The target is a carrier domain-containing protein from Bacteroidota, and the sequence used here may represent just one domain of it. The binder is a 123-residue nanobody, numbered sequentially along its chain rather than by an antibody convention.

Target sequence: MEQNEIIAQLRTTLYDVKPQISAAIGNADNFRDDWGLDSLELVEFVARIEQSFKILIPDKDLKELYSLNATAAYLHSKMIVV

Starting nanobody: QVQLQESGGGLVQAGGSLRLTCALSERTESFFFLGWFRQPPGKEREFVASLIVLFGDTHYTDSVKGRFTISRDNAENTLYLQMNSLKTEDTAVYYCAAPRSWRLLRREDLYYWGQGTQVTVSS

The site is mostly helical, with adjoining loops. It offers hydrophobic side chains, including Leu40, Leu42, Val43 and Leu62, among polar and charged ones such as Arg32, Ser39, Glu50, Asp59 and Lys63. The nanobody approaches with all three CDR loops, and each candidate is compared with the incumbent, the best design so far. All structures and binding effects described here are computed predictions, not experimental findings.

## Histidine at 103

We begin in CDR3 with histidine in place of Arg103. The arginine forms a salt bridge with the target's Glu50 and a hydrogen bond to the backbone of its Ile57. Predicted affinity increases, and this candidate becomes the incumbent.

His103 gives up those interactions and instead rests against Glu50 and hydrogen-bonds to it. A compact ring may serve this glutamate at less cost in lost flexibility than a long arginine.

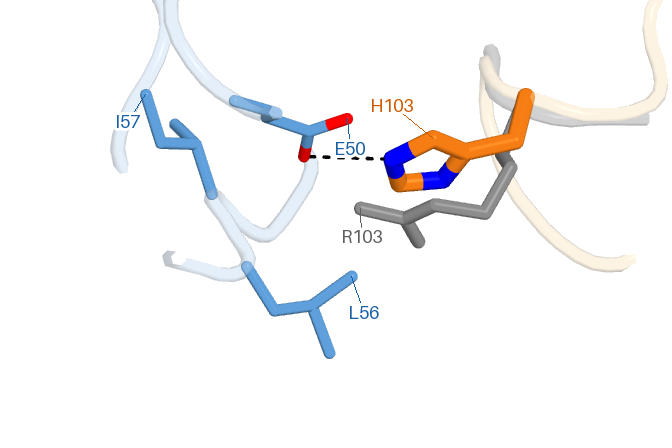
Histidine in place of Arg103 near the target's Glu50, Leu56 and Ile57, with the old side chain gray, the new one orange and target residues blue. Each close-up shows one of several predicted models, with close polar atoms joined by dashes; the text follows the consensus of the predictions, so the two can differ.

## Glycine at 57

In CDR2, the binder's Asp57 makes a salt bridge with the target's Arg32 and a hydrogen bond to Ser39. With glycine in place of Asp57, predicted affinity decreases sharply.

Glycine only grazes Ser39, and the binder's Leu54 loses contact with the target's Lys63. A new salt bridge from the binder's Arg106 to the target's Glu44 does not compensate. The carboxylate probably anchors CDR2, and glycine may also loosen the loop.

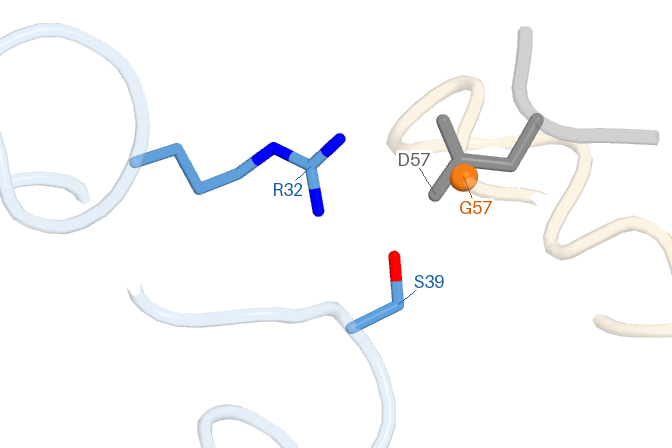
Glycine in place of the binder's Asp57, with the target's Arg32 and Ser39.

## Isoleucine at 102

This candidate has isoleucine in place of Trp102. The CDR3 tryptophan lies against the target's Val43, Val46, Ala47, Glu50, Asp59 and Leu62. It also hydrogen-bonds to the backbone of the target's Ile57 and, through its own backbone, to Asp59. The candidate ranks far lower.

The complex can no longer be modelled with confidence, so there are no reliable new contacts to read. Hydrophobicity alone seems insufficient, since isoleucine lacks both the flat ring and its NH donor.

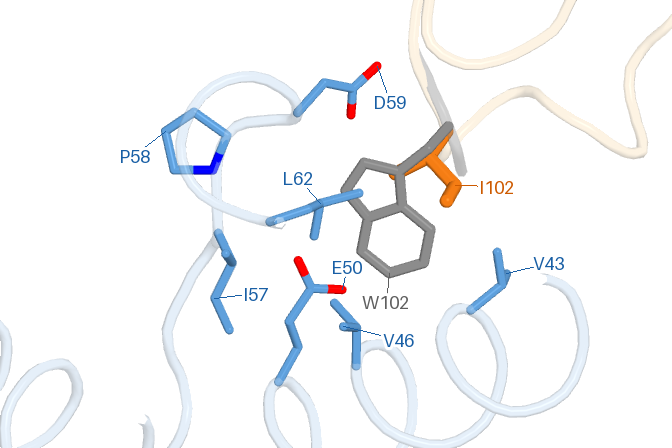
Isoleucine in place of Trp102, with the target's Val43, Val46, Glu50, Ile57, Pro58, Asp59 and Leu62.

## Lysine at 55

Back in CDR2, we have lysine in place of Phe55, whose ring sits against the target's Arg32, Ser39 and Leu42. The substitution is predicted to impair binding severely.

Again the nanobody's placement is uncertain. Plausibly, lysine cannot cover this surface as a ring does, and it brings a positive charge close to that of Arg32.

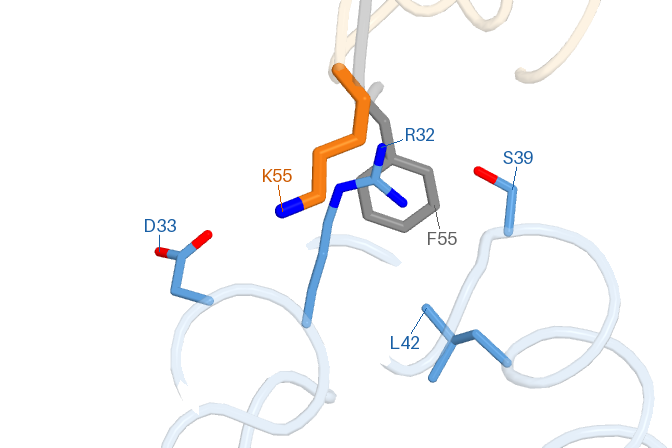
Lysine in place of Phe55, laid onto the earlier design's pose, with the target's Arg32, Asp33, Ser39 and Leu42.

## Lysine at 105

Leu105 in CDR3 only brushes the target's Val43. A candidate with lysine in place of Leu105 ranks much lower.

The lysine finds no lasting partner on the target, and losing so faint a contact hardly explains the drop. Leucine may help hold CDR3 in shape, or a charge may be unwelcome near the hydrophobic patch.

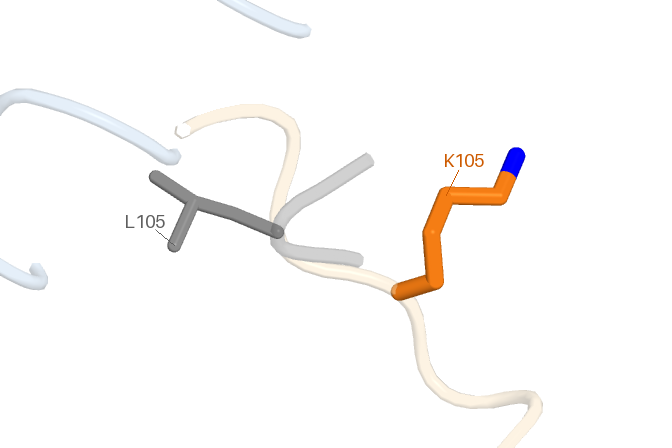
Lysine in place of Leu105, with the old binder laid onto the new pose and no target residue close enough to be drawn.

## Threonine at 102

Next is threonine in place of Trp102, the residue that spans the target's surface from Val43 to Leu62 and bonds to the backbone of its Ile57. Predicted affinity decreases steeply.

As with isoleucine, no trustworthy binding arrangement emerges. Threonine can donate a hydrogen bond, but its short, branched side chain probably reaches neither that backbone nor much of the hydrophobic surface.

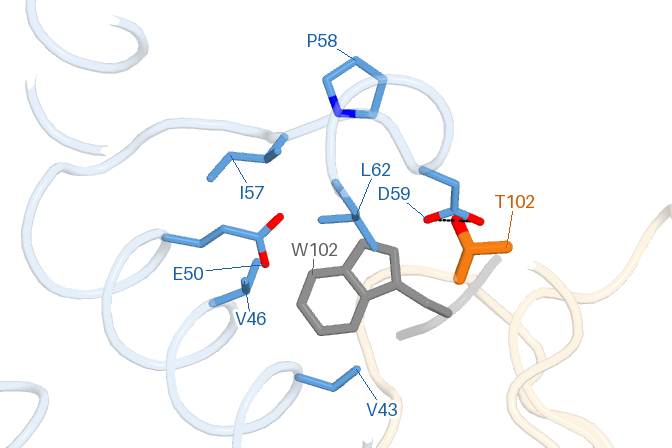
Threonine in place of Trp102, with the target's Val43, Val46, Glu50, Ile57, Pro58, Asp59 and Leu62.

## Arginine at 54

Here CDR2 receives arginine in place of Leu54, which leans on the target's Leu62 and Lys63. Predicted affinity is essentially unchanged, so the incumbent stays.

Arg54 keeps those contacts, lies along the target's Asp59 and hydrogen-bonds to its backbone, while the binder's Leu105 picks up the target's Leu40. Arginine's aliphatic stem presumably stands in for leucine, and the new bond may merely offset the cost of ordering a long side chain.

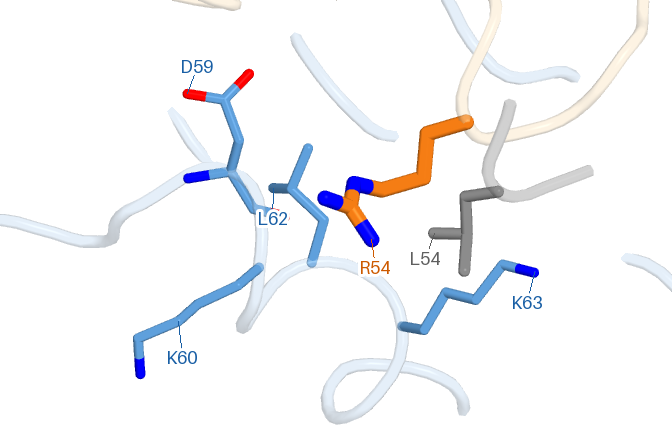
Arginine in place of Leu54, with the target's Asp59, Lys60, Leu62 and Lys63.

## Leucine at 32

In CDR1, the binder's Phe32 contacts the target's Val43, Asp59 and Leu62, and its backbone hydrogen-bonds to that aspartate. Leucine in place of Phe32 is predicted to impair binding.

Leucine retains only the contact with Leu62. The smaller side chain apparently cannot bridge the surface that the phenyl ring covers.

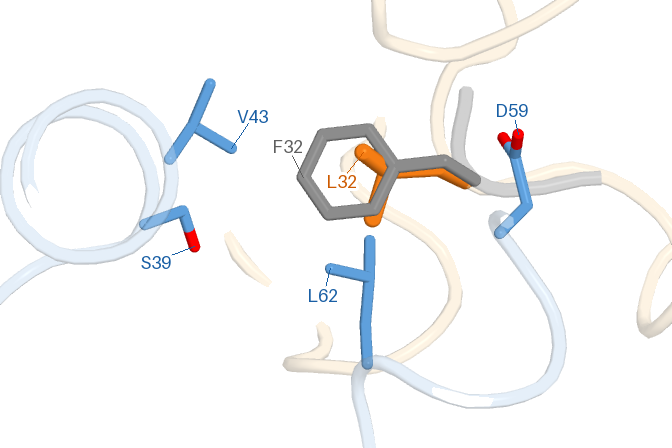
Leucine in place of the binder's Phe32, with the target's Ser39, Val43, Asp59 and Leu62.

## Histidine at 102

Now we have histidine in place of Trp102, with its broad packing and its hydrogen bonds to the target's Ile57 and Asp59. This candidate ranks higher and takes over as the incumbent, carrying His103 with it.

His102 preserves both hydrogen bonds and the packing against Val43, Asp59 and Leu62, but no longer lies against Val46, Ala47 or Glu50. The binder's His103 also stops packing against Glu50, while its His59 in CDR2 gains contact with the target's Asp38 and a hydrogen bond to Ser39. Tryptophan and histidine share a flat ring with an NH donor, which isoleucine and threonine lack. That feature seems to matter more than bulk, and the smaller ring may let CDR2 settle closer.

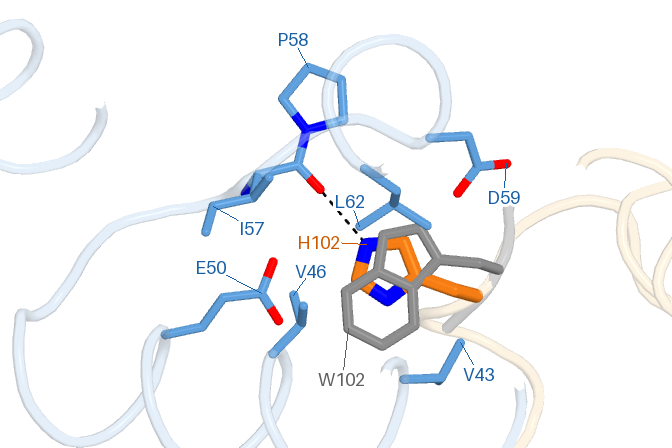
Histidine in place of Trp102, with the target's Val43, Val46, Glu50, Ile57, Pro58, Asp59 and Leu62.

## Alanine at 99

The next substitution is alanine in place of Pro99, a CDR3 residue with no persistent target contact. It is predicted to improve binding, and the new incumbent keeps it alongside His102 and His103.

Alanine also stays clear of the target. However, the binder's Ser101 gains a hydrogen bond to the target's Asp59, and the binder's Asp57 now nestles against Ser39. The effect is probably indirect, with release of proline's backbone constraint letting CDR3 adjust.

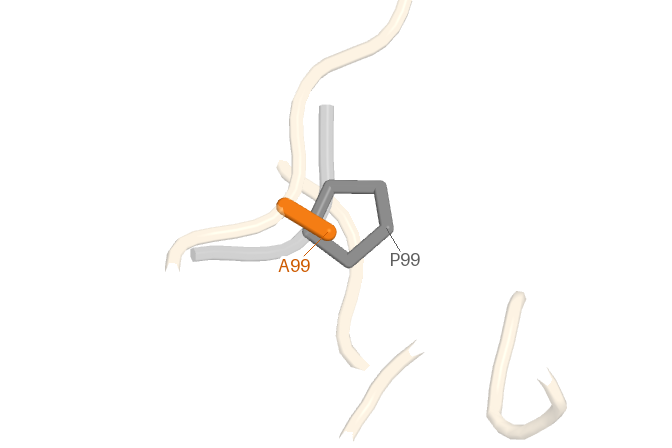
Alanine in place of Pro99, with no target residue close enough to be drawn.

## Leucine at 59

The binder's His59 touches the target's Asp38 and Leu40 and hydrogen-bonds to Ser39. With leucine in place of His59, the candidate ranks lower.

Only the Leu40 contact survives. Leucine suits that hydrophobic neighbor but offers nothing to the serine hydroxyl or the aspartate, which likely accounts for the loss.

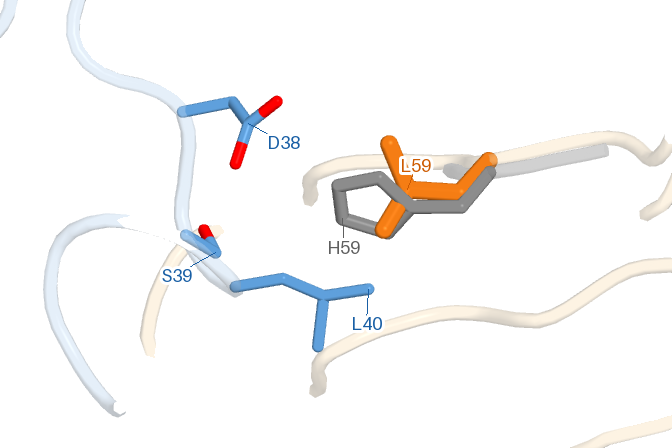
Leucine in place of the binder's His59, with the target's Asp38, Ser39 and Leu40.

## Threonine at 101

This candidate carries threonine in place of Ser101, the CDR3 residue hydrogen-bonded to the target's Asp59. It ranks about level with the incumbent and is not adopted.

Threonine makes only glancing contact with the aspartate. The serine's hydrogen bond therefore seems dispensable, and is unlikely to be the whole explanation for the benefit of Ala99.

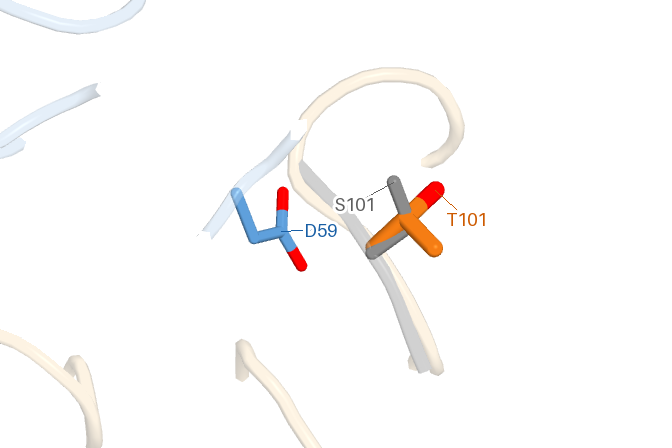
Threonine in place of Ser101, with the target's Asp59.

## Tyrosine at 32

Tyrosine in place of the binder's Phe32 adds a hydroxyl to the ring that lies against the target's Val43, Asp59 and Leu62. Predicted affinity decreases markedly.

Tyrosine touches the same residues, so the contacts do not explain the result. One possibility is that the hydroxyl is crowded or buried without a partner.

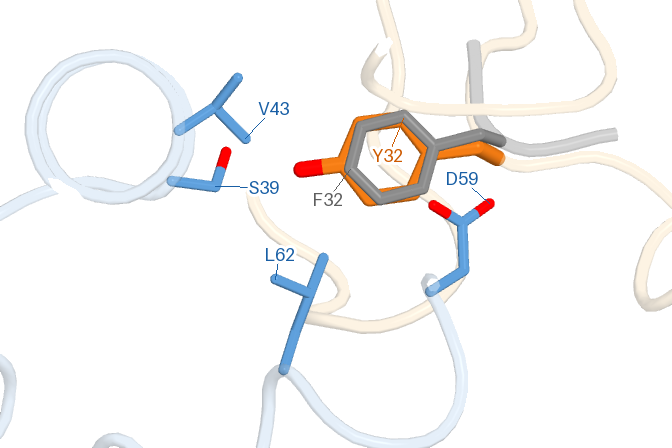
Tyrosine in place of the binder's Phe32, with the target's Ser39, Val43, Asp59 and Leu62.

## Tyrosine at 55

In the incumbent, the binder's Phe55 reaches the target's Arg32, Ser39, Leu42, Leu62 and Lys63. Tyrosine in place of Phe55 leaves predicted affinity much as it was, and phenylalanine stays.

Tyr55 keeps all of these contacts except Leu62. Taken with the lysine result, this suggests that the position needs an aromatic ring but has room for a hydroxyl.

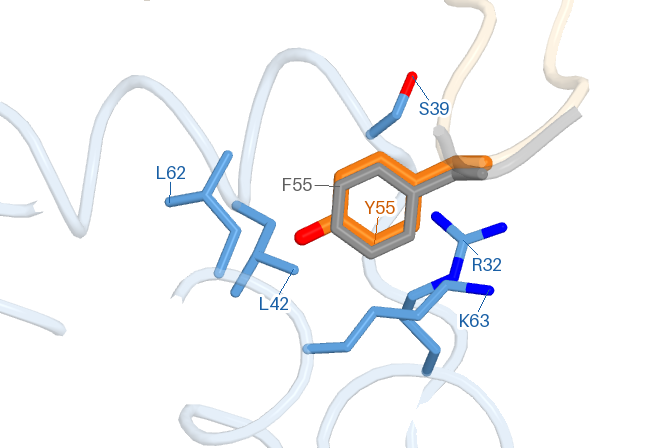
Tyrosine in place of Phe55, with the target's Arg32, Ser39, Leu42, Leu62 and Lys63.

## Glycine at 106

In CDR3, we have glycine in place of Arg106, which forms a salt bridge with the target's Glu44. The ranking hardly moves, and the incumbent is retained.

Glycine has no sustained contact with the target. The salt bridge thus appears to contribute little, perhaps because water competes well for charges at the edge of an interface.

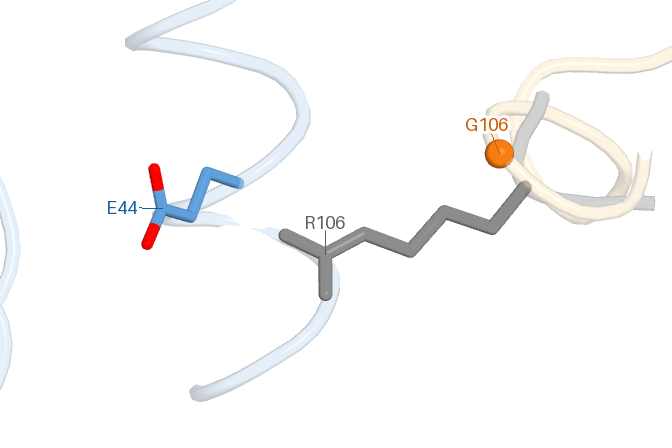
Glycine in place of Arg106, with the target's Glu44.

## Histidine at 32

Here CDR1 has histidine in place of Phe32, whose partners on the target are Val43, Asp59 and Leu62. The substitution is predicted to impair binding substantially.

His32 hydrogen-bonds to the target's Asp59, and the binder's His102 gains packing against that aspartate, but His32 loses the phenylalanine's hydrophobic contacts. Together with leucine and tyrosine, this suggests a need for a ring that is both large and nonpolar.

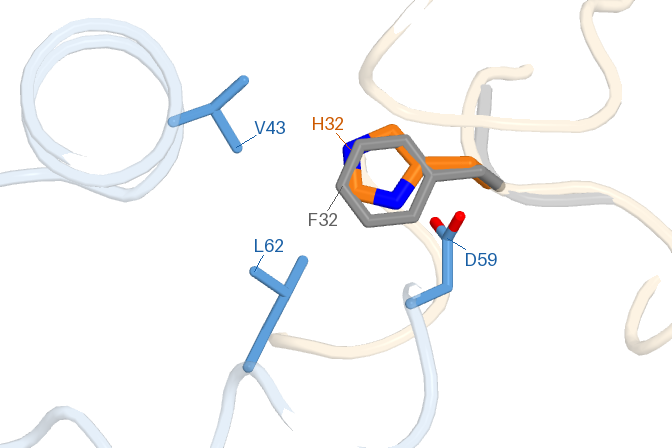
Histidine in place of the binder's Phe32, with the target's Val43, Asp59 and Leu62.

## What the target wants

The best design overall has alanine in place of Pro99, histidine in place of Trp102 and histidine in place of Arg103. It ranks far higher than the starting nanobody, and its interface is modelled with confidence.

Final nanobody: QVQLQESGGGLVQAGGSLRLTCALSERTESFFFLGWFRQPPGKEREFVASLIVLFGDTHYTDSVKGRFTISRDNAENTLYLQMNSLKTEDTAVYYCAAARSHHLLRREDLYYWGQGTQVTVSS

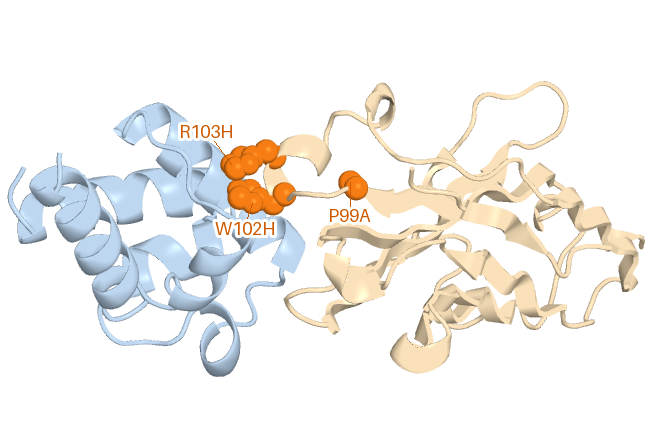
The whole final complex, with the target pale blue, the binder pale orange and the side chains that differ from the start as orange spheres.

The predictions favor rings over the target's hydrophobic patch. Binder position 32 does best with phenylalanine against Val43 and Leu62, while position 55 takes phenylalanine or tyrosine beside the target's Arg32 and Leu42. Position 102 favors a flat ring that can donate a hydrogen bond to the backbone of the target's Ile57, with histidine preferred to tryptophan. In the final model, that histidine also bonds to the target's Glu50 and Asp59.

Around these rings, the predictions favor the binder's Asp57 facing the target's Arg32 and Ser39, its His59 at Ser39, and its His103 at Glu50. Alanine is preferred to proline at binder position 99, and leucine to lysine at 105, whereas positions 54, 101 and 106 tolerate the substitutions tried. On this evidence, a binder should avoid short branched side chains at 102, lysine at 55 or 105, smaller or more polar replacements for Phe32, and loss of the polar groups at 57 and 59.